# Mutating a nanobody against a pyridoxamine 5'-phosphate oxidase family protein

The target, a pyridoxamine 5'-phosphate oxidase family protein from Streptomycetaceae: MTLRAEHLDRGSALDLLAFARTGRVIYTVAAMPAVWPSRFHVAAGGDVLLQTPADSGLAQAIGGTLVAFEADDVGRSDGTGWCVTLLGRAMVGAEDPATGTVEIRILPESVHGRRFALPAVA

The starting nanobody: QVQLQESGGGLVQPGGSLRLSCAASGSTISDNTVGWYRQAPGKQREPVAISVSEDFIVYAEPVKGRFTISRDNAQNKVYLQMNSLKPEDTAVYYCWLRGRRDYAQSWGQGTQVTVSS

Backbone model:
């Protein structure tokens, strides 16, 4: 019997990220794991870009650190799905004074993607 | 060197249909990821549809159920069937290919689709 999970190459995994509207940053604050959901987009080179208030706990904690980012489209009615997880260094940009937000850029160092078909519920 | 050439764009009324075609040369589509992106005036280029393989296809939410990507590996072409077109579908549509070995992106020059009364 063939497994339903399939490993995706780096390029395909990065291309799939453009089809998700939200993801989550997994980072460390005070030696504890934290998760921050956010809208994002993917730059032409594969970097993950998201915006957050400059005074947020995320913006205060994340600069220069290694983080994970995950996005997916699971639970689709046709029984298919995919997920992408990457590890990368996070960079915090300058505050935009018009909005009070910063851009966080995550530079992917490793990228892992999977596709799967969910089994039919018997 | 990969070359992509789109055709099939034009002006249609809301509710109409168009079929875009993309001829590839310099690489085979069967070995690579292919897709369609679009760029409306004043907006960033956004994904429309991606075919990672013949049986792994993903659509952007605004086009699900209305657009269909397909391949003709023998003729080395990619298609986008666009049905139930809306004014918000107005954009330049770009054929796109990602090389599996080198991860390089290749883009066509784009074809204009205009949905207007």
């Amino acid at each position: 019997m063939t497994l339903r999970a399939e490993h995706l190459d780096r390029g395909s995994a990065l291309d799939l990220l453009a089809f998700a509207r939200t993801g989550r940053v997994i980072y460390t604050v005070a030696a504890m794991p934290a998760v921050w959901p956010s809208r994002f987009h993917v730059a032409a080179g594969g970097d993950v870009l998201l915006q957050t208030p400059a005074d947020s706990g995320l913006a205060q904690a994340i600069g220069g650190t290694l983080v994970a980012f995950e996005a997916d489209d699971v639970g689709r009615s046709d029984g298919t799905g995919w997920c992408v997880t990457l590890l990368g260094r996070a960079m915090v940009g300058a505050e935009d004074p018009a909005t009070g937000t910063v851009e966080i850029r995550i530079l992917p160092e490793s990228v892992h993607g999977r596709r799967f078909a969910l089994p039919a519920v018997a | 060197q990969v070359q992509l050439q789109e055709s099939g764009g034009g002006l249609v009324q809301p509710g109409g249909s168009l079929r875009l075609s993309c001829a590839a040369s310099g690489s085979t589509i069967s070995d690579n990821t292919v897709g369609w992106y679009r760029q409306a005036p004043g907006k960033q280029r956004e994904p429309v549809a991606i075919s990672v393989s013949e049986d792994f296809i993903v659509y952007a939410e605004p086009v699900k159920g209305r657009f269909t990507i397909s391949r003709d590996n023998a003729q080395n072409k990619v298609y986008l069937q666009m049905n139930s077109l809306k004014p918000e579908d107005t954009a330049v549509y770009y054929c796109w290919l990602r090389g599996r070995r080198d991860y390089a992106q290749s883009w066509g020059q784009g074809t204009q689709v205009t949905v207007s009364s």

The site combines a helical stretch of the target (G11, S12, D15, L16, A18, F19) with strand residues W82 and R115 and loop residues L8, D9 and R76. The binder's CDR2 covers the hydrophobic side chains, while CDR3 faces D9 and D15. Numbering is sequential along each chain, with no antibody scheme.

Structures and outcomes alike are computed predictions, plausible but untested by experiment. Each round mutates the baseline, the best design so far, and mutations are dropped unless stated otherwise.

## Round 1: D55->N and F56->I

In CDR2, D55 forms a salt bridge with the target's R115, and F56 lies against the target's L8, L16, W82 and R115. For predicted binding, the pair is strongly detrimental. The variant cannot be placed reliably, perhaps because a charge and an aromatic ring vanish together.

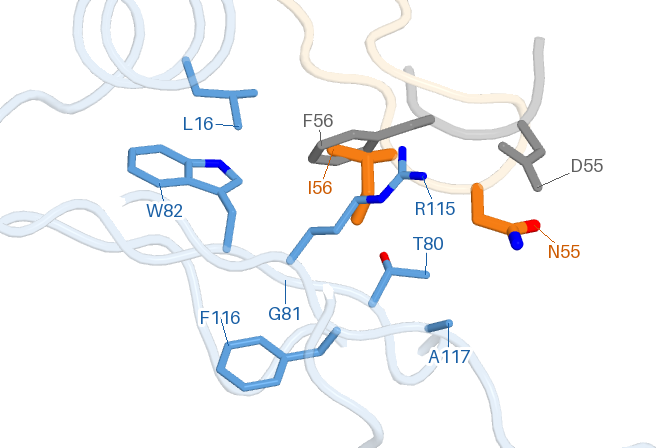
D55->N and F56->I near target L16, W82 and R115, with old side chains gray, new ones orange and target residues blue. The close-ups each come from a single predicted structure, whose polar contacts are dashed; the text follows the consensus of the predictions, so the two can differ.

## Round 2: D55->S and R100->S

D55 pairs with the target's R115, and R100 in CDR3 with the target's D9. The computed verdict is detrimental. S55 hydrogen-bonds to R115, while S100 only grazes D9. Neutral hydrogen bonds may not make up for the lost charge pairing.

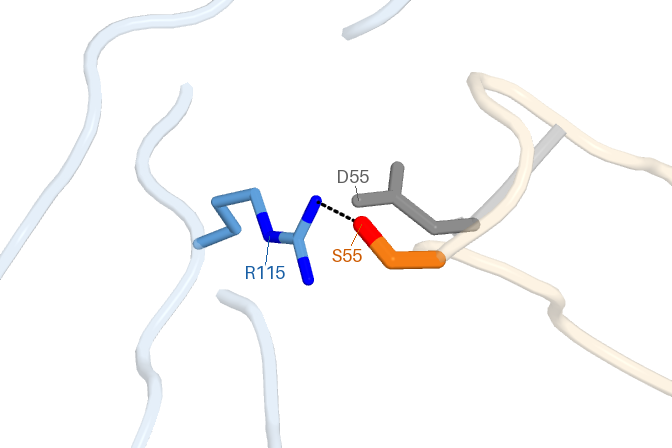
D55->S beside target R115.

## Round 3: R98->K and R100->K

These CDR3 arginines form salt bridges with the target's D15 and D9, respectively. Grafting in both lysines loosens the predicted grip. K98 keeps its bridge, but K100 finds no lasting partner. Both charges survive, so side-chain shape may matter.

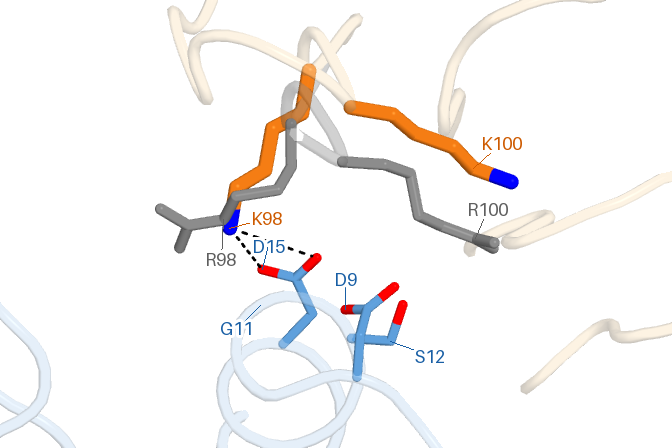
R98->K and R100->K near target D9 and D15.

## Round 4: R98->K and Y103->F

R98 bridges to the target's D15, and Y103 in CDR3 rests on the target's R10 and G11. As far as modelled binding goes, the pair is detrimental. K98 keeps the bridge and hydrogen-bonds to the G11 backbone, F103 moves to D9, and binder I50 leaves D15. Either mutation could be responsible.

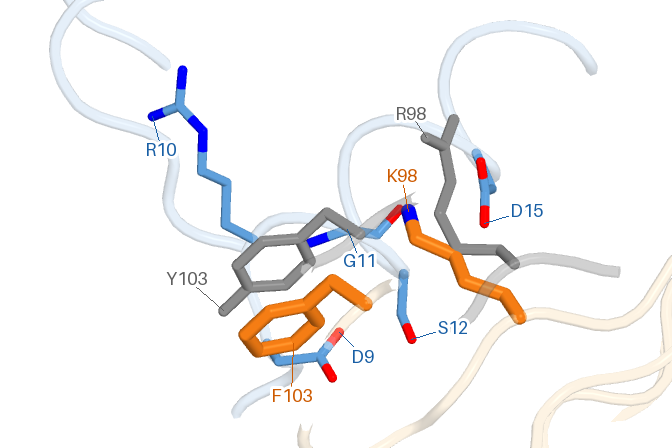
R98->K and Y103->F near target D9, R10, G11 and D15.

## Round 5: R98->K and Q105->E

R98 pairs with the target's D15, while Q105 in CDR3 just brushes the target's A44. The predicted verdict is strongly detrimental. No dependable binding arrangement emerges; an added carboxylate near this acidic part of the target may be unwelcome.

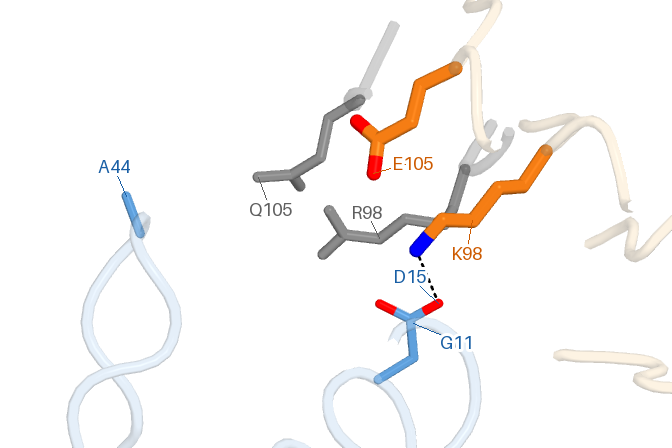
R98->K and Q105->E with target G11, D15 and A44.

## Round 6: F56->G and W96->S

F56 fills the target patch around L16 and W82, and W96 in CDR3 leans on the target's D15. Shrinking both weakens the modelled grip. G56 scarcely reaches R115, S96 loses contact, and the binder shifts. Removing the rings probably leaves too little surface to bury.

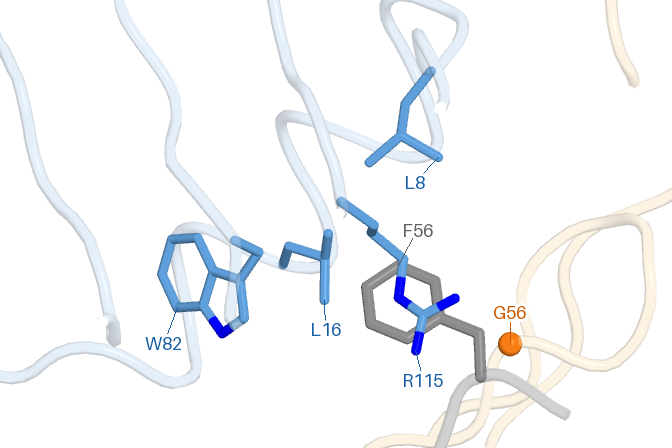
F56->G with target L8, L16, W82 and R115.

## Round 7: T33->I and R98->T

T33 in CDR1 hydrogen-bonds to the target's S12, and R98 pairs with the target's D15. For predicted binding, these mutations are strongly detrimental. The variant's placement is uncertain, plausibly because isoleucine has no hydroxyl and threonine no charge.

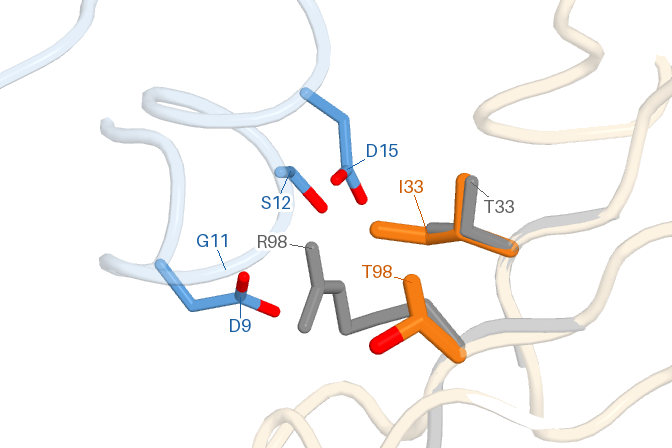
T33->I and R98->T, laid onto the baseline's pose, near target S12 and D15.

## Round 8: I50->S and R100->V

I50 in CDR2 touches the target's D15 and F19, and R100 bridges to the target's D9. The computed verdict is inconsequential. S50 still meets F19, while V100 hardly reaches D9. The D9 salt bridge therefore seems dispensable.

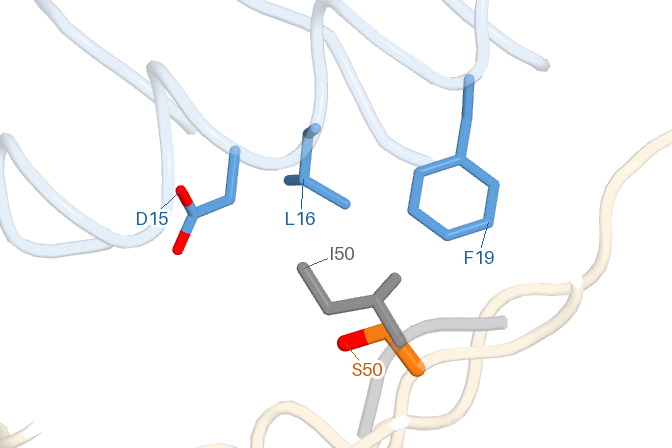
I50->S with target D15, L16 and F19.

## Round 9: V58->I and Q105->N

V58 in CDR2 sits against the target's L16 and F19, and Q105 grazes the target's A44. Grafting in this pair greatly loosens the predicted grip. The model yields no trustworthy complex, and the original contacts do not explain why such modest changes cost so much.

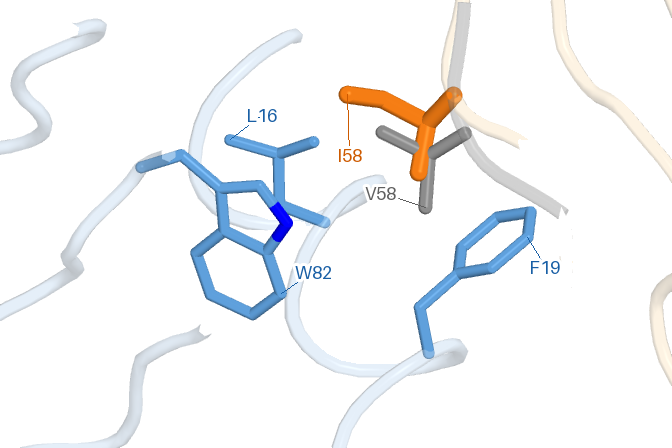
V58->I with target L16, F19 and W82.

## Round 10: S30->R and R98->K

S30 in CDR1 has no stable target contact, while R98 pairs with the target's D15. As far as predicted binding goes, the pair is detrimental. R30 stays clear of the target, and K98 holds D15 and the G11 backbone. Every K98 variant has lost ground, suggesting that arginine's flat guanidinium group suits this spot better, though the mutation never appears alone.

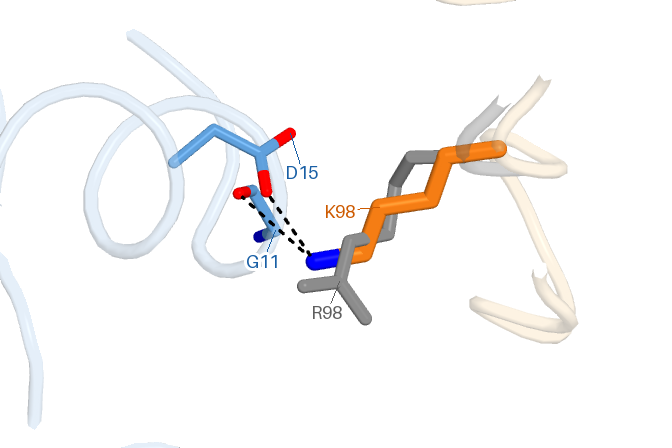
R98->K with target G11 and D15.

## Round 11: D55->S and Y103->W

D55 bridges to the target's R115, and Y103 covers the target's R10 and G11. The modelled verdict is detrimental. S55 again substitutes hydrogen bonds for the bridge, and W103 touches only G11. The resemblance to round 2 hints that the charge at 55 matters.

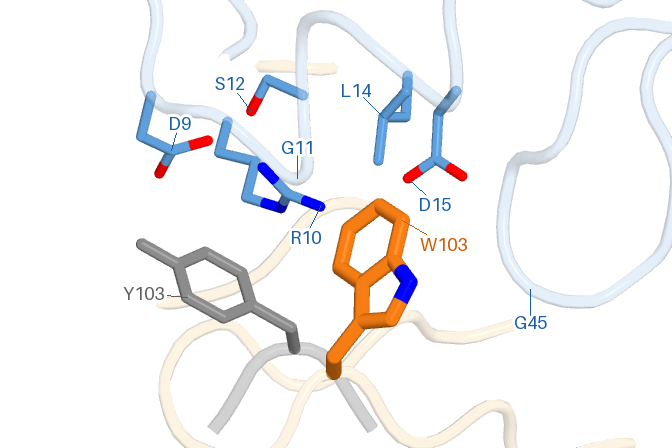
Y103->W near target D9, R10, G11 and D15.

## Round 12: F56->Q and Y103->T

F56 occupies the target patch around L16 and W82, and Y103 meets the target's R10 and G11. Replacing both loosens the computed grip. The binder shifts, Q56 skims the target's E6, H7 and L8, and T103 loses contact. A polar amide is probably a poor match for the hydrophobic patch.

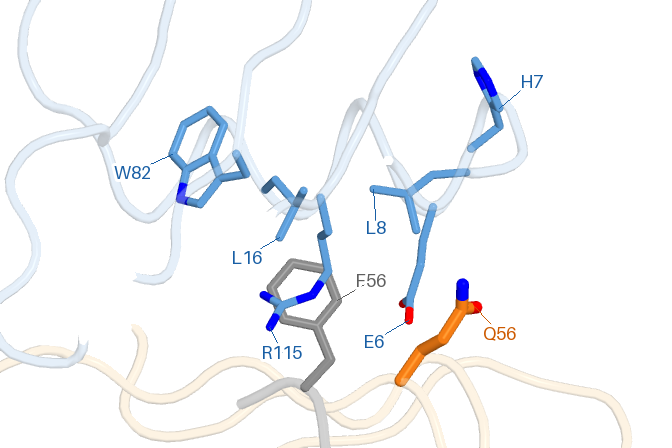
F56->Q with target E6, H7, L8, L16, W82 and R115.

## Round 13: V58->I and W96->F

V58 contacts the target's L16 and F19, and W96 the target's D15. For predicted binding, the pair is neutral. I58 touches F19 and W82, and F96 stays on D15. Both keep their chemical character, which may explain the tolerance and casts suspicion on Q105->N in round 9.

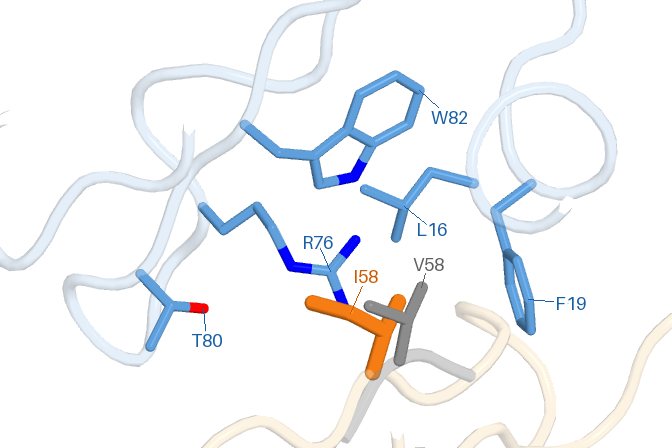
V58->I with target L16, F19 and W82.

## Round 14: F56->I and Y59->V

F56 spans the target's L8, L16, W82 and R115, while neighbouring Y59 brushes the target's F19. The predicted verdict is detrimental. V59 still brushes F19, but I56 retains only R115, and binder V58 leaves L16. A branched side chain apparently cannot match the ring's reach.

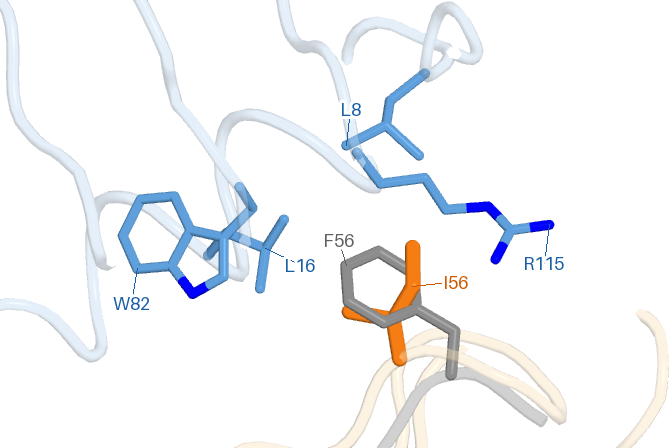
F56->I with target L8, L16, W82 and R115.

## Round 15: I57->L and R100->K

I57 in CDR2 makes no lasting target contact, and R100 pairs with the target's D9. Grafting in this pair improves the predicted grip, and the variant becomes the baseline. L57 lightly touches the target's R76, and K100 grazes D9 and S12. These faint contacts do not explain the gain, but again the D9 bridge looks unnecessary.

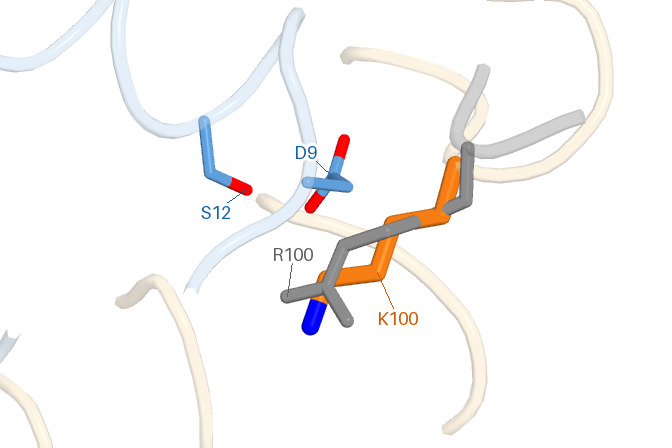
R100->K with target D9 and S12.

## Round 16: F56->I and R98->H

F56 lies in the target patch around W82, and R98 bridges to the target's D15. As far as modelled binding goes, the pair is strongly detrimental. No convincing placement is found. Histidine is shorter than arginine and mostly uncharged, so two likely anchors are disturbed at once.

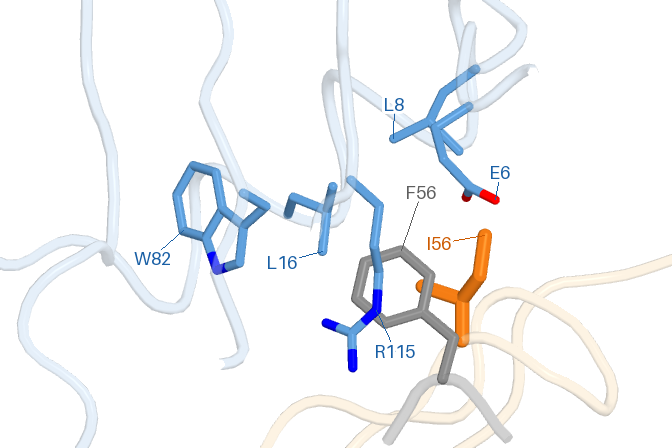
F56->I near target L8, L16, W82 and R115.

## Round 17: I29->V and Y103->E

I29 in CDR1 has no persistent target contact, and Y103 now rests on the target's D9 and G11. The computed verdict is beneficial, and both mutations join the baseline. Neither new residue holds the target, but binder T33 gains a hydrogen bond to S12 and binder I50 meets D15 and L16, while binder K64 loses its bridge to the target's D73. The benefit may be indirect, through a slightly different seating.

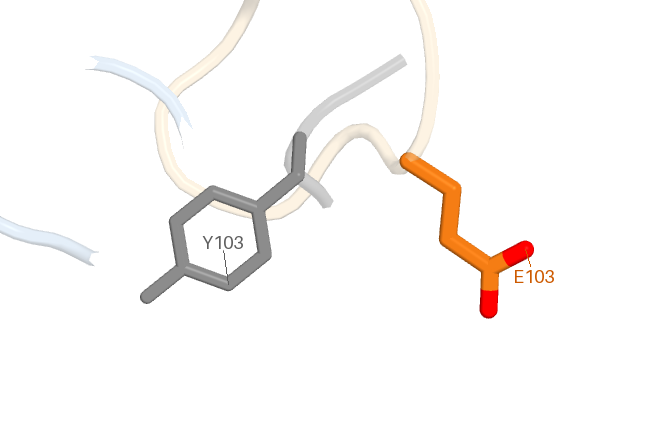
Y103->E, with the old binder laid onto the new pose and no target residue near enough to draw.

## Round 18: F56->I and Q105->Y

F56 covers the target's L8, L16, W82 and R115, and Q105 now touches and hydrogen-bonds to the target's D15. Grafting in this pair greatly loosens the predicted grip. Y105 keeps a hydrogen bond to D15, but I56 retains only R115, and binder R98 loses its bond to the G11 backbone. Poorer hydrophobic coverage probably contributes.

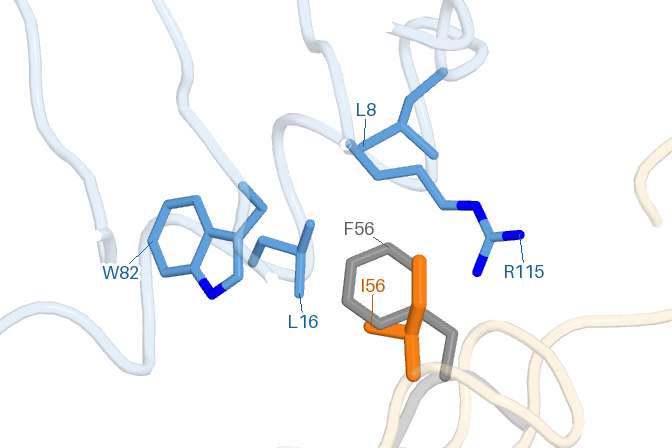
F56->I with target L8, L16, W82 and R115.

## The final design

The best design, from round 17, carries I29->V, I57->L, R100->K and Y103->E: QVQLQESGGGLVQPGGSLRLSCAASGSTVSDNTVGWYRQAPGKQREPVAISVSEDFLVYAEPVKGRFTISRDNAQNKVYLQMNSLKPEDTAVYYCWLRGKRDEAQSWGQGTQVTVSS

It is predicted to bind far better than the start, with moderate confidence in the modelled interface.

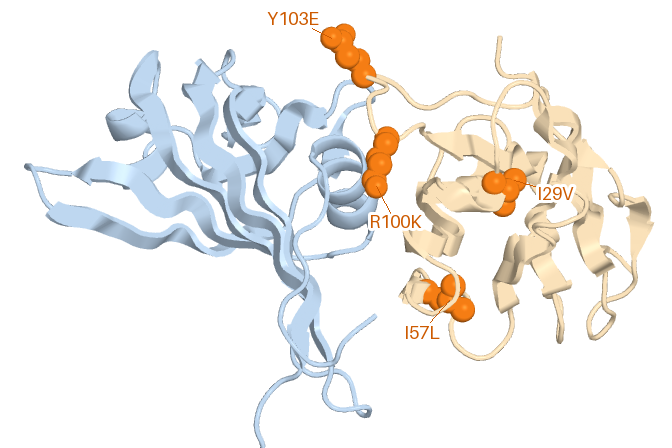
The final complex, with the target pale blue, the binder pale orange and the mutated side chains as orange spheres.

## What the target wants

The predictions favor a hydrophobic centre flanked by complementary charges, though paired mutations make each position's role an inference. The binder's F56 supplies an aromatic ring for the target's L8, L16 and W82, while its P47, I50 and V58 cover F19. Acidic D55 meets the target's R115. Arginine at 98 pairs with the target's D15, supported by an aromatic residue at 96 and by Q105, and the hydroxyl of T33 meets the target's S12.

Binder positions 50, 58 and 96 tolerate some change, and neither a salt bridge from 100 nor a ring at 103 appears necessary. The predictions argue against shrinking F56 or making it polar, neutralizing D55, replacing Q105, or exchanging R98, even for lysine.